Student: A methionine lies amid the site on our target, a DUF982 domain-containing protein from Rhizobium.

The target sequence: MPELSPVPIKEISAQIHGVGGYKTVHTVADLAGILMSNNWPKKAGDPFFQRAIAACLTALEVQGQGEKARKAFVDAARKAGITVLPDDAVRH

The starting minibinder: PSKLKRQIALFKAIAKAKGLDSPENADNLMDSLIALVAARKAEAAAGGGGGGDDEDDDKKAAALVEKAKDEFKDLSPEEKLKKMNEVIDKITN

A model of the two together, with the target as the first chain:
Amino acid sequence: MPELSPVPIKEISAQIHGVGGYKTVHTVADLAGILMSNNWPKKAGDPFFQRAIAACLTALEVQGQGEKARKAFVDAARKAGITVLPDDAVRH
Amino acid sequence: PSKLKRQIALFKAIAKAKGLDSPENADNLMDSLIALVAARKAEAAAGGGGGGDDEDDDKKAAALVEKAKDEFKDLSPEEKLKKMNEVIDKITN
């Protein structure tokens, strides 16, 4: 069986447990776990979800590109109505 | 192994590591697997596809997932999880 090695990311918190219910994660494997959980609202036919799950698996496969996977996760979360912190929209 | 087979093995490993390989999550796992197969198809369309072997695995996986999706509706949660594992095994073997 392939072993899951951590691929680090810049810390991110996602609101997946209702109002005020944030989960903070630091690895791509944790991002993938959130995407695959029953806390993620809508998966069918969502190209943003598709790109996010693929980016996470690619990062784990190549053991790198964690920030690219993190960005794809943030994009999918925004489209699914999931609040994430820090809010990248104020970066500029 | 093809890129899809490597990614499905990682998908299975994540599900086990995060405790998502349970009957109550079978529907969510199937939806996530469908999305992974769709993402692989989209990557191939964008010019990232390999030779015929990768395309054959992608086509096989898409067919297996579509058939399983139809069968899933009538299964109990435990049967859904068993079917999900069977689909994964068929794709990776």

How does the binder meet that methionine?

Tutor: All structures and outcomes here are computed, and none is measured. Target M36 touches binder F11 and I14 in helix 1, and L20 in the following loop. Binder R6 and K18 form salt bridges with target E61 and D30, respectively, while helix 2 runs past target N38, K43, F49 and Q50.

Student: Does N28S, in binder helix 2, leave binding intact?

Tutor: Yes, and it is predicted to improve it. The asparagine rests against target S37 and N38. Serine hydrogen-bonds to the backbone of N38, and its own backbone bonds to target K43. The shorter side chain probably fits this loop more closely. This variant becomes the baseline.

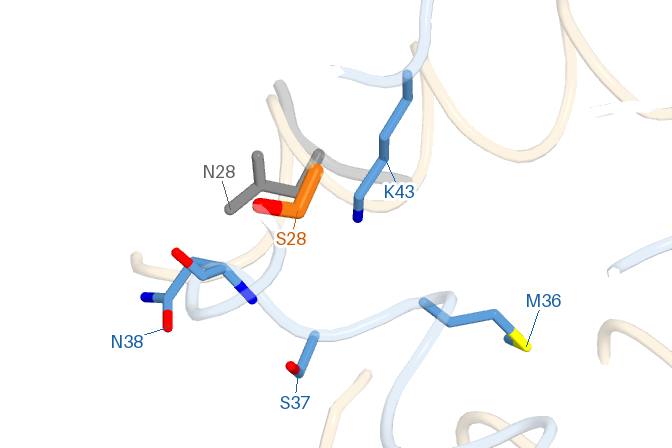
Binder N28S, with the old side chain gray and the new one orange, beside target M36, S37, N38 and K43 in blue. Only one of the repeated predictions is pictured each time, with dashes for its possible hydrogen bonds; only those that persist from model to model count as bonds in the text.

Student: Is the variant with K18Q and S32L a stronger binder than the baseline?

Tutor: No, it is predicted to be far weaker, so the baseline stands. Glutamine touches target G33 but loses the D30 salt bridge. In helix 2, leucine trades serine's hydrogen bond to target K43 for wider packing that reaches I53. Lost charge pairing or crowding could be responsible.

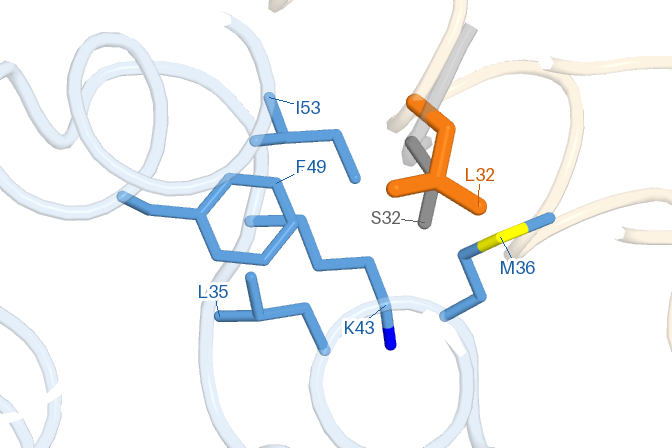
Binder S32L with target L35, M36, K43, F49 and I53.

Student: With R6A, A13L and S32D, does it bind less or more avidly?

Tutor: Far less avidly, in the prediction, and the pose changes. Binder position 6 loses its salt bridge to target E61, and aspartate keeps none of serine's steady contacts. In helix 1, L13 reaches target L4, L57, L60 and E61, where alanine only grazes L4. No single substitution can be blamed, and none is kept.

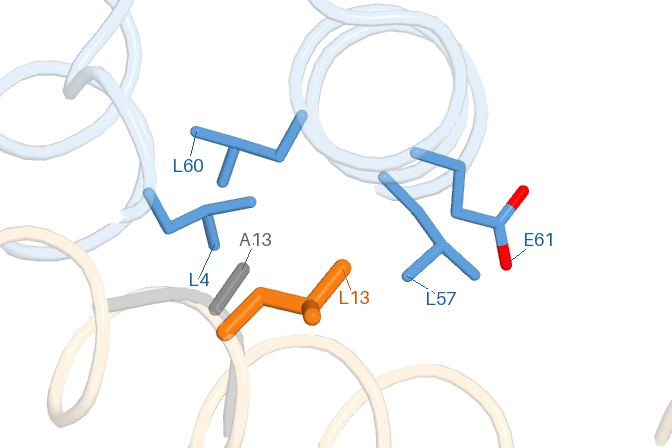
Binder A13L with target L4, L57, L60 and E61, the old binder laid onto the new pose.

Student: Does S32R alone leave binding intact?

Tutor: No, it severely impairs predicted binding and is dropped. Arginine still touches target M36 and F49 and bonds to the backbone of L35, S37 and W40. However, serine's bond to target K43 goes, as does binder S28's bond to target N38. A long, positive side chain may be hard to accommodate beside that lysine, whatever bonds it adds.

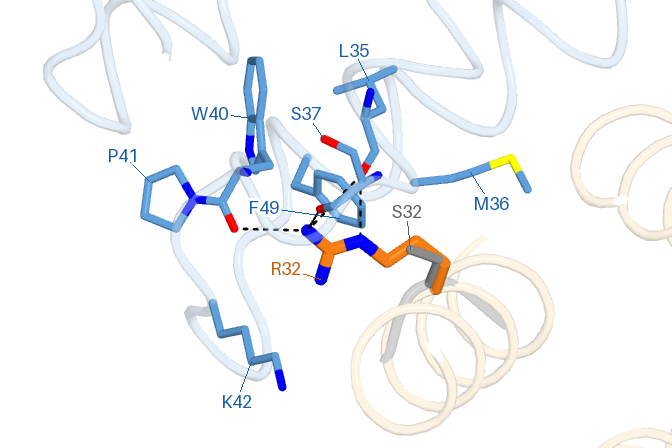
Binder S32R among target residues including L35, M36, S37, W40 and F49.

Student: Is the F72T variant a stronger binder than the baseline?

Tutor: No, it is predicted to be about equivalent, and the baseline is unchanged. Position 72 is in binder helix 3, where neither residue has lasting contact with the target. Binder S28 gains hydrogen bonds, without evident benefit.

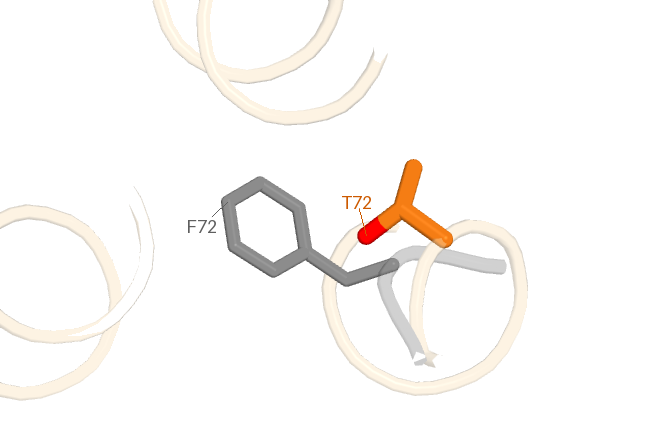
Binder F72T, with no target residue near enough to draw.

Student: Do K3T and L36Y make it bind less or more avidly?

Tutor: More avidly, by prediction, and both join the baseline. In helix 2, leucine touches target L57, while tyrosine spans A54 and L57. Binder F11 now meets L57 too. Position 3, in helix 1, only skims the target before and after. The ring's broader coverage of a nonpolar patch is a plausible cause, though this pair cannot establish it.

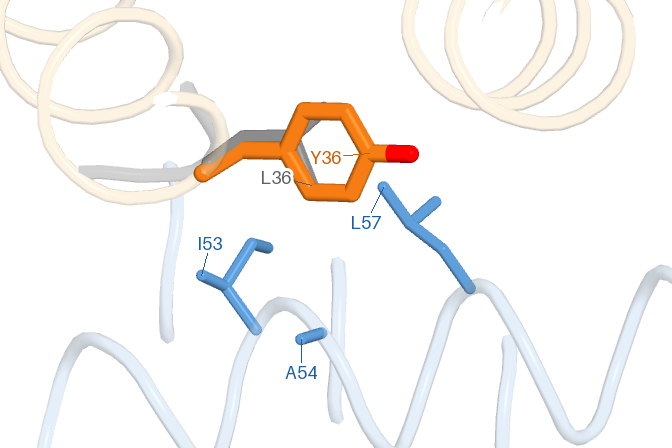
Binder L36Y with target I53, A54 and L57.

Student: Does A17K, in helix 1, leave binding intact?

Tutor: Yes, predicted binding is essentially untouched. Lysine lies against target L4, which alanine scarcely reaches, but that extra contact seems to be worth little. The baseline keeps alanine.

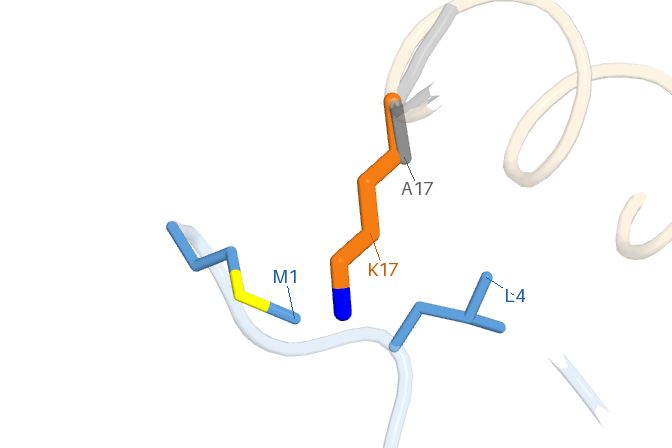
Binder A17K with target M1 and L4.

Student: Is the variant with F11E, A13V and Y36F a stronger binder?

Tutor: No, it is predicted to be far weaker and is discarded. It has no reliable placement, so its contacts are unknown. In the baseline, binder F11 covers target M36 and L57, A13 meets target L4, and Y36 covers target A54 and L57. Putting a charge on F11's hydrophobic patch is a likely cost, but the other substitutions may contribute.

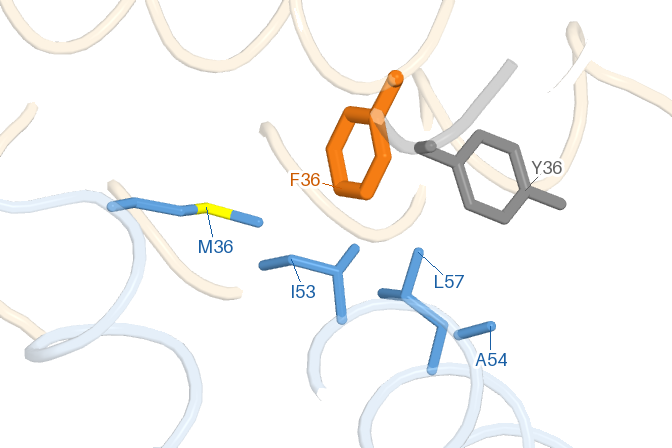
Binder Y36F with target M36, I53, A54 and L57.

Student: With I14N and G51D, does it bind less or more avidly?

Tutor: About equally avidly, as modelled, so neither is adopted here. Isoleucine touches target L4, A32, M36 and L60, whereas asparagine turns to target A29 and hydrogen-bonds to its backbone. That bond may offset the lost packing. Binder position 51, in a loop, makes no stable contact either way.

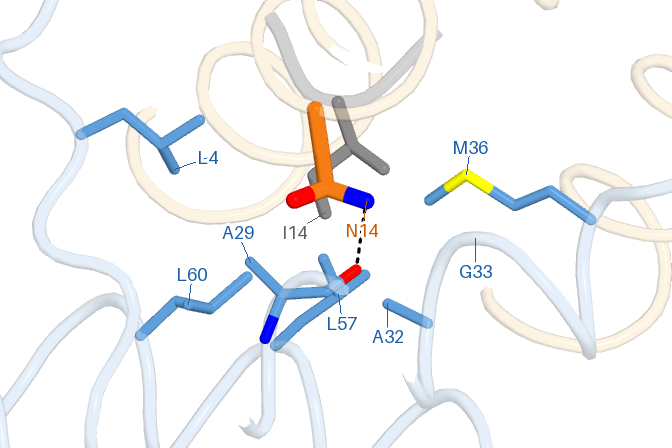
Binder I14N among target residues including L4, A29, A32, M36 and L60.

Student: Do L10V, F11N and E24L leave binding intact?

Tutor: No, they greatly impair predicted binding, and no trustworthy pose emerges. The baseline stays, with binder L10 against target P2, L60 and E61, and F11 against target M36 and L57. Binder E24, in helix 2, only brushes target N38. Shrinking one hydrophobic side chain and making its neighbour polar plausibly undermines helix 1's hold, though the effects are not separated.

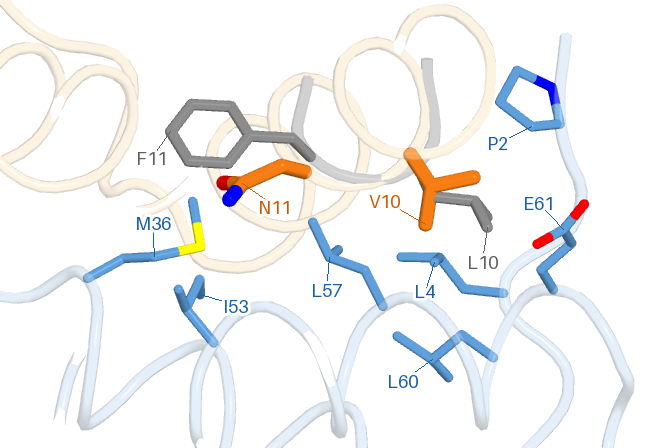
Binder L10V and F11N, laid onto the earlier design's pose, with target residues including P2, M36, L57, L60 and E61.

Student: Is the variant with Q7Y and S32A stronger than the baseline?

Tutor: No, it is predicted to be weaker and is set aside. In helix 1, glutamine hydrogen-bonds to target T58 and E61, while tyrosine touches them without those bonds. Alanine gives up serine's bond to target K43 and nestles against M36, K43 and F49. The lost hydrogen bonds may explain the decline, but this variant cannot say which matter.

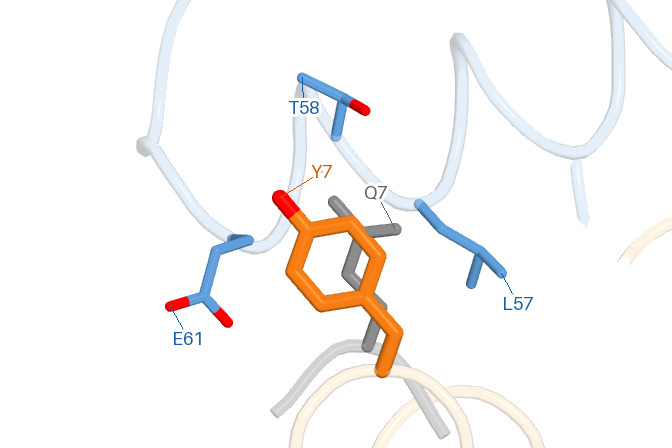
Binder Q7Y with target L57, T58 and E61.

Student: With L10D, A38G and A39G, does it bind less or more avidly?

Tutor: Far less avidly, as computed, and all three are left out. Leucine sits against target P2, L60 and E61, whereas aspartate merely grazes L57 and E61. In helix 2, both alanines rest on target Q50, and the glycines lose nearly all of that contact. A carboxylate probably suits neither the nonpolar surface nor the nearby glutamate, and consecutive glycines tend to loosen a helix. Either effect could contribute.

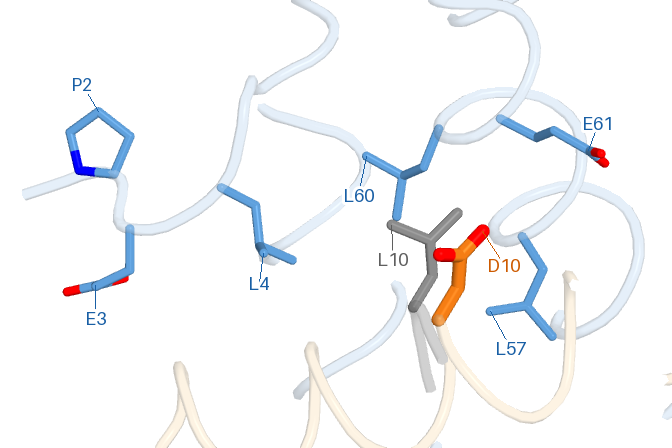
Binder L10D among target residues including P2, L4, L57, L60 and E61.

Student: Does S32V leave binding intact?

Tutor: Yes, predicted binding is about the same, so the baseline holds. Valine cannot make serine's hydrogen bond to target K43, but contacts M36, K43, F49 and I53. That suggests compact nonpolar packing can replace the bond, and makes Q7Y the likelier liability in its pairing with S32A.

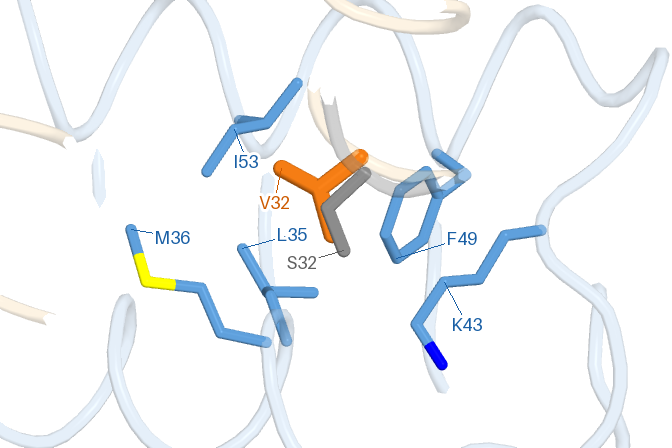
Binder S32V with target L35, M36, K43, F49 and I53.

Student: Is the variant combining I14N, S32A and F72T a stronger binder than the baseline?

Tutor: Yes, it is predicted to be stronger, and all three enter the baseline. Asparagine again exchanges isoleucine's hydrophobic contacts for a hydrogen bond to the backbone of target A29. Alanine loses serine's bond to target K43 but fits against M36, K43 and F49, while position 72 still has no lasting target contact. Binder N25, in helix 2, now bonds to the backbone of target M36 and N38, but it also does so in variants that bring no gain. The contacts therefore do not fully explain the improvement, and the credit belongs to the combination.

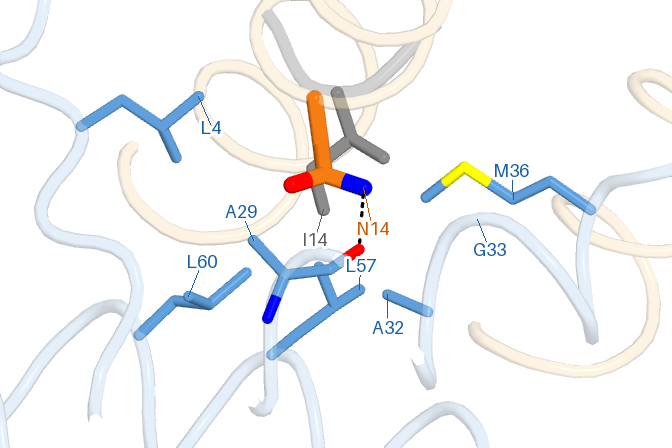
Binder I14N with target residues including L4, A29, A32, G33 and M36.

Student: Do F11L, N14I and D74G make it bind less or more avidly?

Tutor: Less avidly, by prediction, so the baseline remains. Leucine touches target M36 and L57, as phenylalanine does, though with a smaller surface. Isoleucine regains target A32, M36 and L60 but gives up the backbone bond to A29. Binder position 74, in a loop, has no stable contact in either form. Losing the ring or the hydrogen bond may be the cost, and a more flexible loop cannot be excluded.

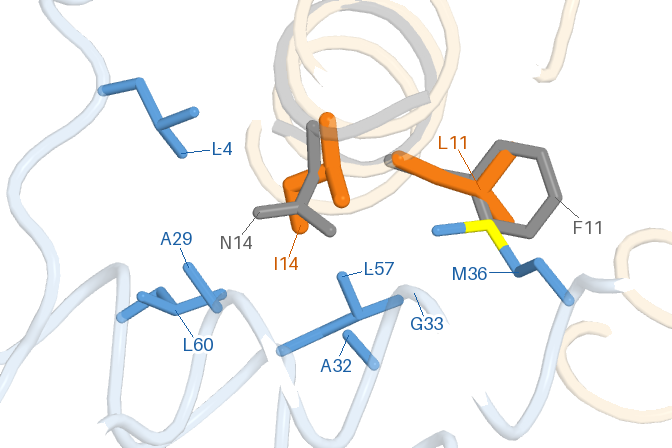
Binder N14I and F11L with target residues including A29, A32, M36, L57 and L60.

Student: Does Y36L leave binding intact?

Tutor: No, it is predicted to impair binding, and tyrosine stays. The ring covers target I53, A54 and L57, while leucine keeps only A54 and L57. Binder Q7 and N25 also lose some contacts. Because this substitution is made alone, it supports the idea that tyrosine contributes to the gain seen alongside K3T, probably by covering more of the target helix.

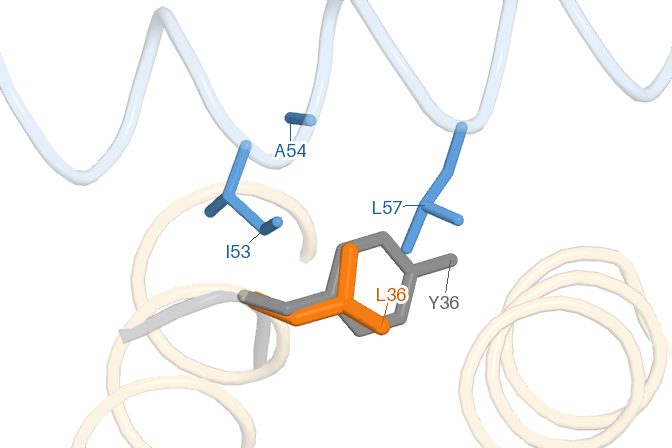
Binder Y36L with target I53, A54 and L57.

Student: Which design comes out best overall?

Tutor: The baseline carrying K3T, I14N, N28S, S32A, L36Y and F72T. It is predicted to bind far better than the starting design, and its interface is modelled with confidence.

Its sequence: PSTLKRQIALFKANAKAKGLDSPENADSLMDALIAYVAARKAEAAAGGGGGGDDEDDDKKAAALVEKAKDETKDLSPEEKLKKMNEVIDKITN

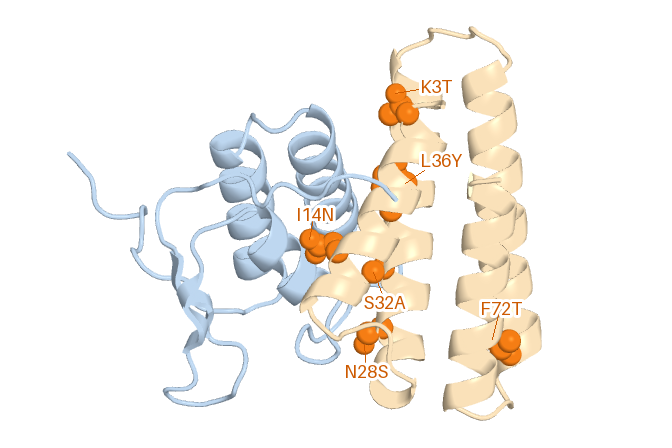
The whole final complex, with the target pale blue, the binder pale orange and the side chains that differ from the start as orange spheres.

Student: What does this target want from a binder?

Tutor: The predictions favor a hydrophobic centre, with binder L10 against target P2 and L60, binder F11 over target M36 and L57, and binder Y36 across target I53, A54 and L57. Tyrosine has the most direct support, since the other two positions change only alongside other substitutions.

Around that centre, they favor polar side chains with specific partners. Binder S28 bonds to the backbone of target N38, and binder Q7 to target T58 and E61. Binder R6 and K18 pair with target E61 and D30, although neither salt bridge is tested alone. Asparagine at binder position 14, reaching the backbone of target A29, is favored only as part of a combination.

Binder position 32 appears to need a small, uncharged residue, such as serine, alanine or valine. The predictions argue against arginine there, and less directly against leucine or aspartate. They also disfavor variants that put polar or charged side chains at binder positions 10 or 11.